Student: Which surface of factor H binding protein from Borreliaceae does this minibinder cover?

Target: MKRKCLLTIILLSLVSCGLSSKNKNSETSLLNIETNLLNTLDDNQKQALITFKDLLQDKKHLSILEKQQKSILEDLKANQKNYNLQDKLKKTLNSEYDKNQLNKLFDELGNIKTKQFLQQLHIILQSIKDGKPTNFASSNFNNLNQTLEQKKEQALKYIKDELYTDYYLYINGIQDANYFFERIMSLLES

Starting binder: LRELLQRLKDEKRSVIDQTNAALDAFDAAGGGERIAIDARINSLLSELFDIRFNIDRAEEIIAAQQ

Structure prediction before any mutation:
Amino acid sequence: MKRKCLLTIILLSLVSCGLSSKNKNSETSLLNIETNLLNTLDDNQKQALITFKDLLQDKKHLSILEKQQKSILEDLKANQKNYNLQDKLKKTLNSEYDKNQLNKLFDELGNIKTKQFLQQLHIILQSIKDGKPTNFASSNFNNLNQTLEQKKEQALKYIKDELYTDYYLYINGIQDANYFFERIMSLLES
Amino acid sequence: LRELLQRLKDEKRSVIDQTNAALDAFDAAGGGERIAIDARINSLLSELFDIRFNIDRAEEIIAAQQ
């Protein structure tokens, strides 16, 4: 078990009173949530989950997001008065992947939507692999002089960047779990 | 493609102006109205990330063509 998981595993053996032992007993409930989800996933959904967790740990995507955040803050700099825009946008720039935040997303979605998200992610990734490019910026970027392998690579990059950005918006409280879900469900292109 | 990039930059400027207006409205508003304005700011921020992502893609493609 992970060292965070010692704290996390104990958090939610809380039943109604787990809060009194939160630093130790609550992590059992978090383990149960993850374990129950894993037990209901098929092999494709499990593979999509692994891919998503790997994405959240990839510091290249964090660097891309930090560049975008800096650009947005610069564009808005002169108007930061009482609204704490930097506090709203600060999260995850220096954070490692946090399993507890992922489990919270899945808990807020519920098992049905979580499985639908993972299934949709699998379909998108398989479509790219099969050479059916779901160009995320679709008709606006058609007619590129690229090989098929370049198109697959670019499509994969853009889907991962989109997923990472949508997750960032969720963990910073800018958007809720349903926004994250609806963004991914809308990425299916013909 | 340069035409697409210009449209994206114009849209970005429009969303920036709307976001700045929402930030000013938040400063001027009483407590209850701030909740709705905060939600609008969140929506505008989400649009800015999306527009910025598409601008970066367009610029990357233009640079690769040269």

Tutor: Its two helices cover a hydrophobic patch around target Ile72 and Leu169, its polar rim, and the loops bearing target Tyr83 and Phe141. All structures and binding changes here are computational predictions, not observations.

Student: What does the first round, L4Y/L48V/I61V, do?

Tutor: Binder Leu4 touches target Asn140 and Phe141, Leu48 meets target Ile72 and Leu76, and Ile61 meets target Phe141 and Leu144. Predicted binding is unchanged, so the start remains our template, the best design so far. Val48 loses Leu76, while Tyr4 and Val61 keep their partners, suggesting some tolerance for size.

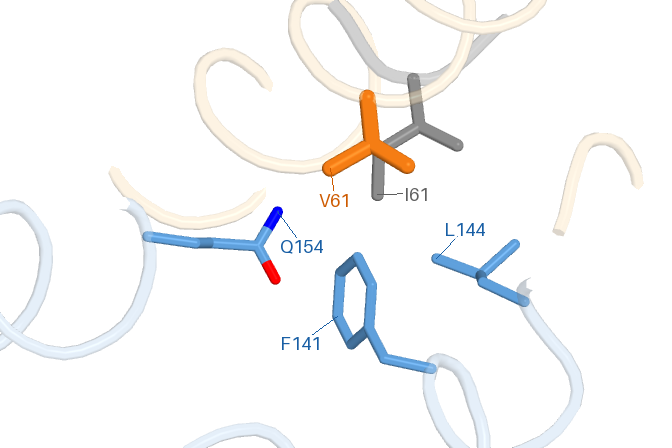
I61V beside target Phe141 and Leu144, with the old side chain gray, the new one orange and target residues blue. Only one of the repeated predictions is pictured each time, with dashes for its possible hydrogen bonds; only those that persist from model to model count as bonds in the text.

Student: And K12R/I16M/I61L?

Tutor: Binder Lys12 forms a salt bridge with target Asp75, which Ile16 also touches; Ile61 sits as before. The set is predicted to be harmless, but is not kept. Those contacts persist, as expected of similar side chains, and Leu61 adds target Gln154.

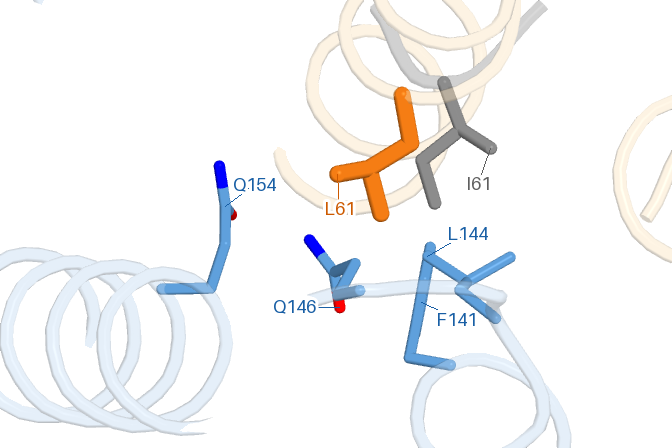
I61L with target Phe141, Leu144 and Gln154.

Student: What about I16V alone?

Tutor: Binder Ile16 rests against target Asp75. This variant is predicted to bind more tightly and becomes the template. The smaller Val16 touches the same residue, so the contacts don't explain the gain.

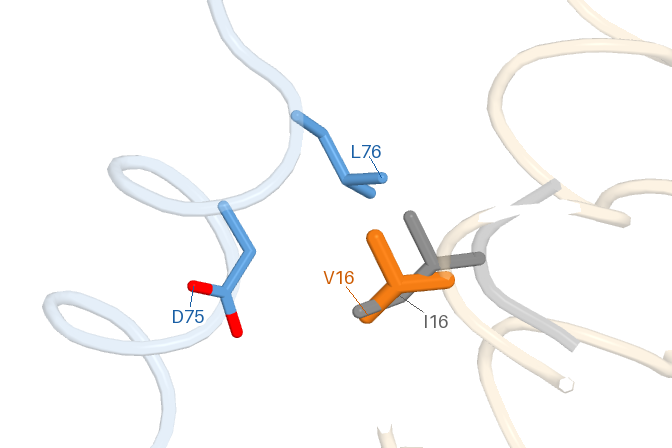
I16V near target Asp75 and Leu76.

Student: How does L4F/D27Y/F49A fare?

Tutor: Binder Leu4 meets target Asn140 and Phe141, and Asp27 hydrogen-bonds to target Asn82. Binder Phe49 nestles among target Leu65, Ile72, Leu89, Tyr168 and Leu169. Predicted binding is greatly reduced. Phe4 keeps its partners, Tyr27 loses the hydrogen bonds, and Ala49 only grazes target Thr165. Emptying the hydrophobic pocket is the likeliest cause, though this round doesn't isolate it.

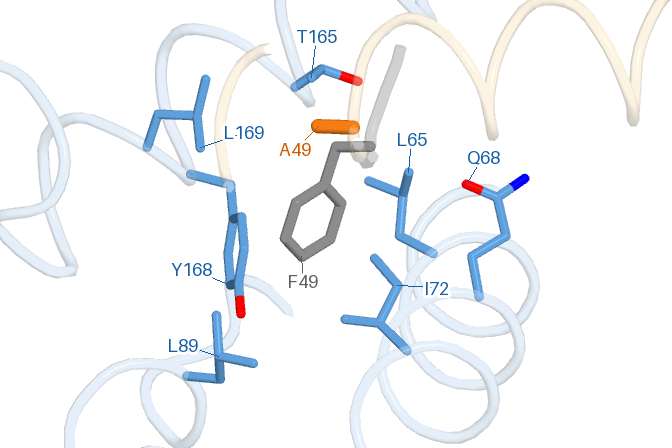
F49A among target Leu65, Ile72, Leu89, Thr165, Tyr168 and Leu169.

Student: And D27N/S46R/F49V?

Tutor: Binder Asp27 and Phe49 sit as just described, while Ser46 hydrogen-bonds to target Gln175. The combination is computed to be unfavorable. Arg46 reaches target Ile174, Gln175 and Tyr179, but Asn27 hardly meets Asn82, and Val49 retains only Leu169. Valine is hydrophobic, yet probably too short to stand in for the ring.

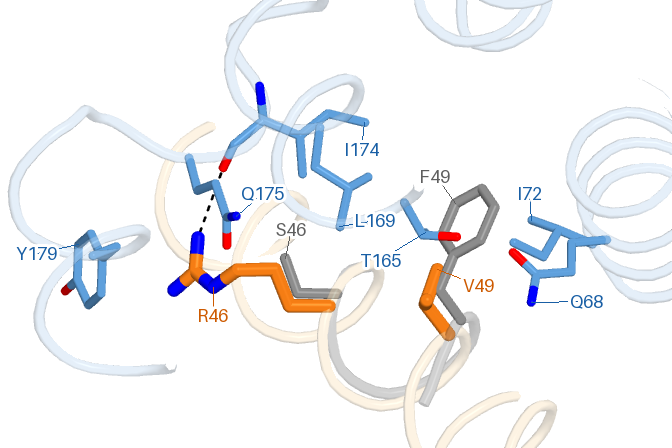
F49V and S46R with target Ile72, Leu169, Ile174, Gln175 and Tyr179.

Student: What happens with V16H/N54Y/R57F?

Tutor: Binder Val16 touches target Asp75; Asn54 and Arg57 lie against target Phe141, with Arg57 also on target Tyr158. These replacements are predicted to weaken binding sharply. His16 adds target Leu76, Tyr54 merely brushes target Arg183, and Phe57 keeps both aromatic partners. Losing a positive charge near an acidic stretch of the target may matter, but any of the new rings could contribute.

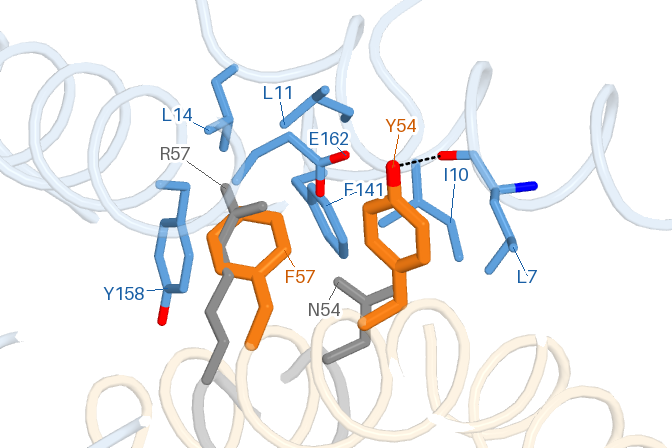
R57F and N54Y with target Phe141, Tyr158 and Glu162.

Student: What about L1V/F53K?

Tutor: Binder Leu1 skims target Leu144, and Phe53 lies against target Tyr158 and Asp161. Predicted binding is improved, making this the template. Val1 stays peripheral, whereas Lys53 forms salt bridges with target Glu162 and Asp166 and a hydrogen bond with target Thr165. Despite target Arg183 nearby, lysine plausibly suits this acidic patch better than a nonpolar ring, although Val1 may share the credit.

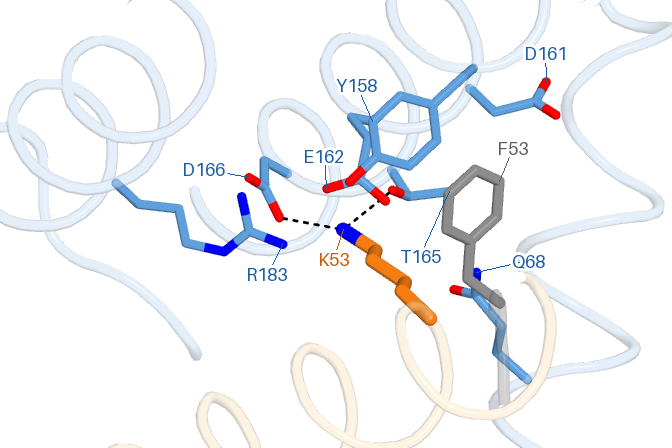
F53K with target Tyr158, Asp161, Glu162, Thr165 and Asp166.

Student: And S46W/K53Y/R57V?

Tutor: Binder Ser46 hydrogen-bonds to target Gln175 and Tyr179, Lys53 holds those salt bridges, and Arg57 meets target Phe141 and Tyr158. The variant is predicted to bind much more weakly. Trp46 switches to target Asp166 and Arg183, Tyr53 trades its bridges for target Tyr158 and Asp161, and Val57 loses Tyr158. Removing two positive charges beside the acidic patch probably hurts, as might tryptophan's bulk.

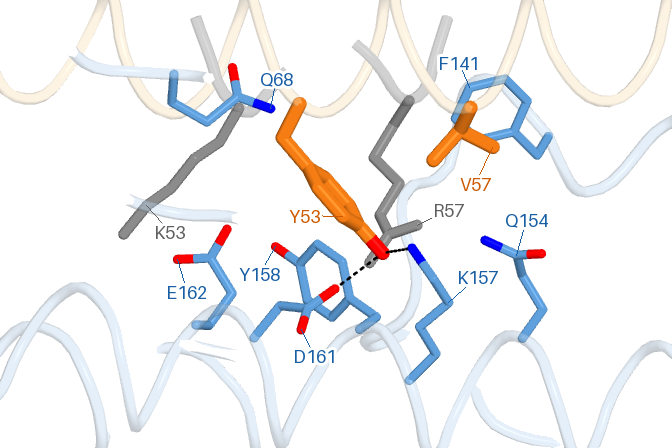
K53Y and R57V with target Phe141, Tyr158, Asp161 and Glu162.

Student: What does I61A do alone?

Tutor: Binder Ile61 leans on target Phe141 and Leu144. Predicted binding is unchanged, and the template stays. Ala61 only brushes target Phe141 and Asn143, so bulk at this edge seems dispensable.

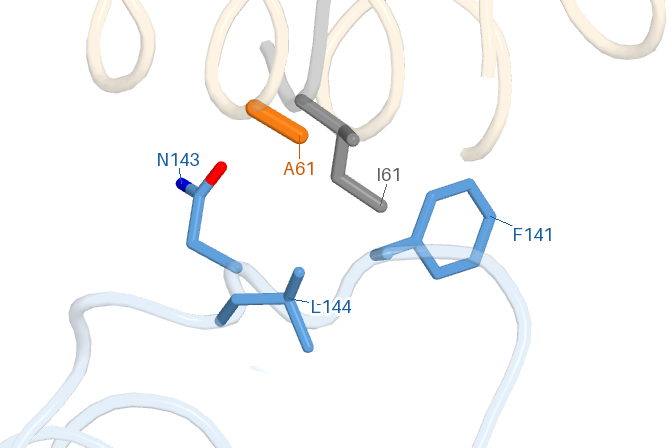
I61A near target Phe141, Asn143 and Leu144.

Student: And in the combination V16S/R52Q/I61A?

Tutor: Binder Val16 touches target Asp75 and Leu76, Arg52 meets target Gln68 and hydrogen-bonds to target Ser71, and Ile61 sits as before. Together they are computed to be favorable, and all three enter the template. Gln52 keeps both partners and adds target Ile72, while Ala61 retains Phe141. Ser16 makes little contact, but binder Asn20 gains a hydrogen bond to Asp75's backbone. Smaller side chains may let the helices settle closer; the individual contributions are unresolved.

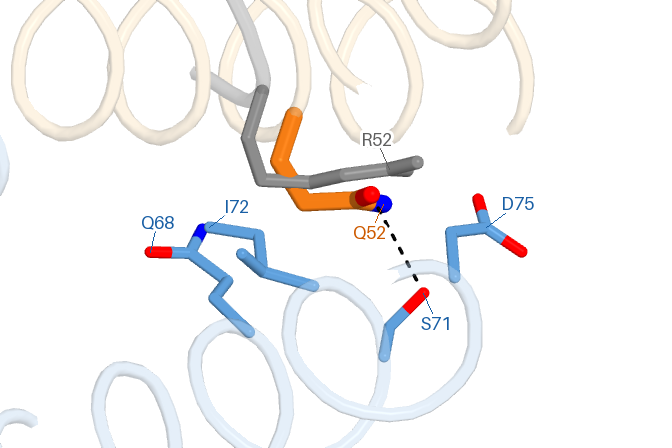
R52Q with target Gln68, Ser71 and Ile72.

Student: How about K12N?

Tutor: Binder Lys12 now hydrogen-bonds to target Ser71 and pairs with target Asp75. The replacement is predicted to be harmful. Asn12 manages only a hydrogen bond to Asp75, suggesting that lysine's reach and charge are useful.

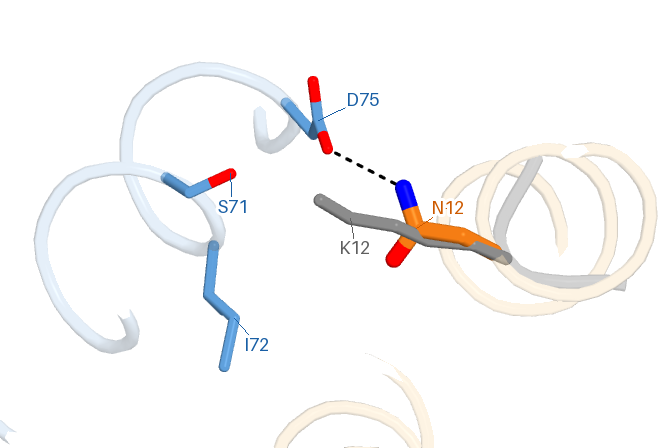
K12N beside target Ser71 and Asp75.

Student: And K12L/F26H/N54R?

Tutor: Binder Lys12 has those same partners, Phe26 rests on target Asn82 and Tyr83, and Asn54 grazes target Phe141. Predicted binding is reduced. Neither Leu12 nor Arg54 finds a lasting partner, and His26 keeps only Tyr83. Leucine cannot make lysine's polar bonds, which fits the previous round, though the other replacements may add to the loss.

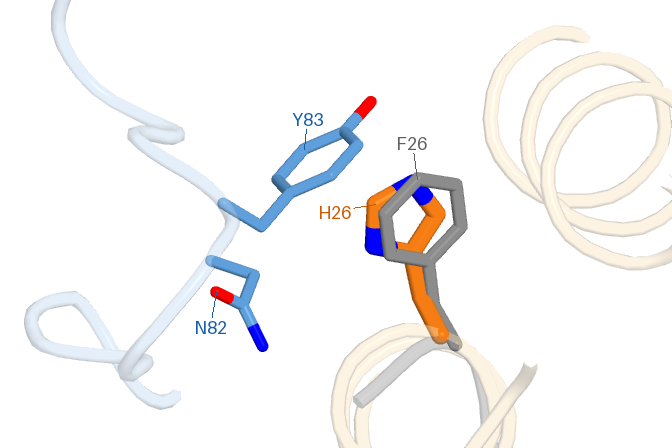
F26H beside target Asn82 and Tyr83.

Student: What comes of D38E/D50R/K53Q?

Tutor: Binder Asp38 bonds to target Tyr83 and Lys88. Binder Asp50 pairs with target Arg183 but lies near the like-charged target Glu162, the partner of binder Lys53. The set is computed to be neutral and is not kept. Glu38 preserves the Lys88 salt bridge, Arg50 has no stable contact, and Gln53 hydrogen-bonds to target Thr165 and the backbone of target Asp161. These bonds may offset the lost salt bridges, including binder Lys12's.

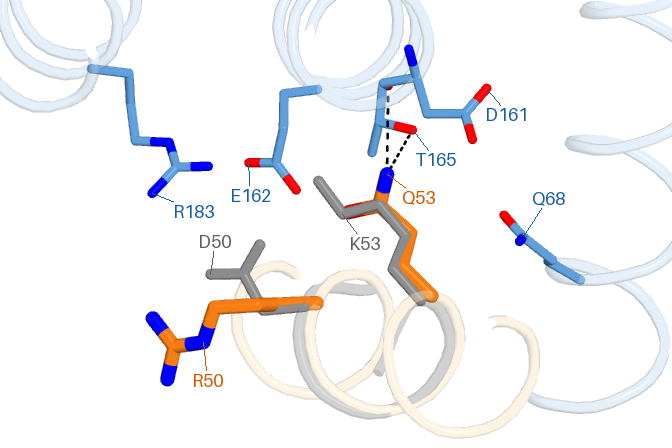
K53Q and D50R with target Asp161, Glu162, Thr165 and Arg183.

Student: What about K53R?

Tutor: Binder Lys53 pairs with target Glu162 and touches target Thr165. Predicted binding is unchanged, as is the template. Arg53 keeps both the salt bridge and the nearness to target Arg183, so the charge balance is probably similar.

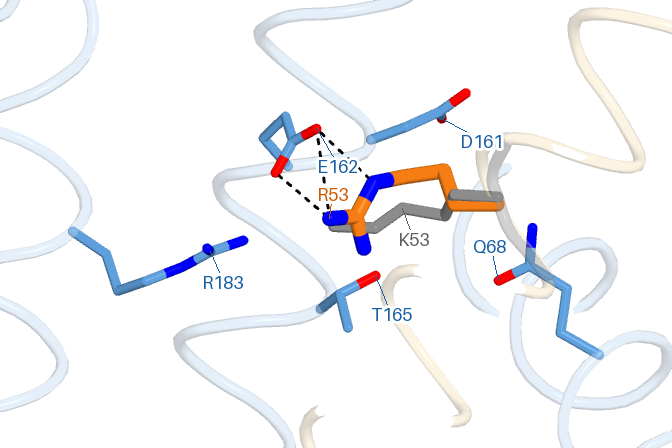
K53R with target Asp161, Glu162 and Arg183.

Student: And K53Q by itself?

Tutor: It removes the binder charge facing target Glu162. This is predicted to be harmless, leaving the template in place. Gln53 again hydrogen-bonds to target Thr165 and Asp161's backbone, so polar bonding can apparently substitute for charge here.

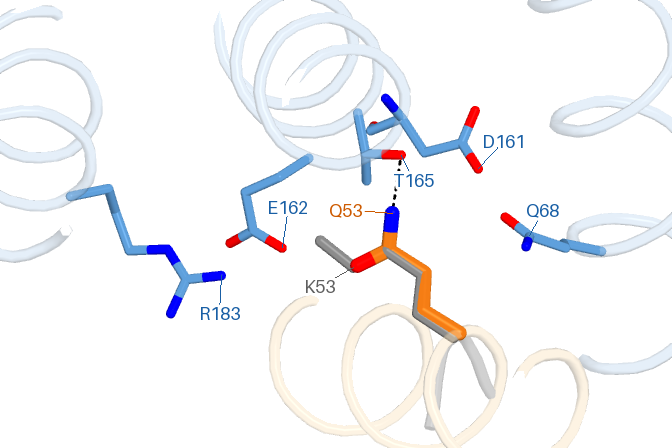
K53Q with target Asp161, Glu162 and Thr165.

Student: Which design ranks best overall?

Tutor: The template from round ten, which carries L1V/I16S/R52Q/F53K/I61A relative to the start and is predicted to bind far more tightly.

Its sequence: VRELLQRLKDEKRSVSDQTNAALDAFDAAGGGERIAIDARINSLLSELFDIQKNIDRAEEAIAAQQ

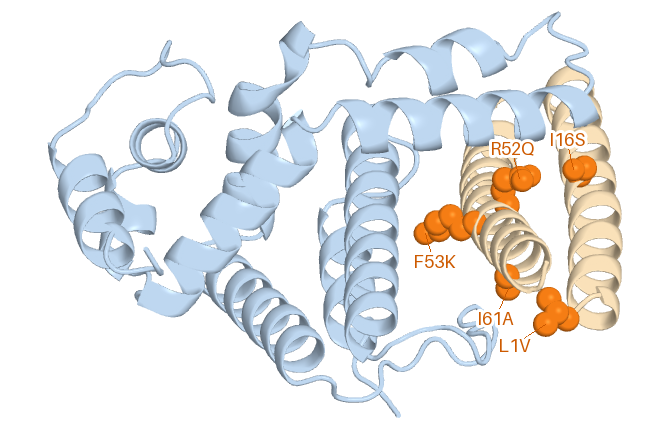
The final complex, with the target pale blue, the binder pale orange and side chains differing from the start as orange spheres.

Student: So what does this target want from a binder?

Tutor: The predictions favor a large hydrophobic side chain at binder position 49, filling the pocket by target Ile72 and Leu169. They favor a long positive residue at 12, facing target Asp75, and lysine, arginine or glutamine at 53, by the acidic patch. Combined replacements also support keeping binder Phe26 and Asp27 on the target's Tyr83 loop, along with binder Ser46, Gln52 and Arg57. Small residues suit position 16, and 61 is tolerant. Avoid shrinking 49, shortening and neutralizing 12, or putting hydrophobic residues at 53 and 57, remembering that only the warning about 12 rests on a lone replacement.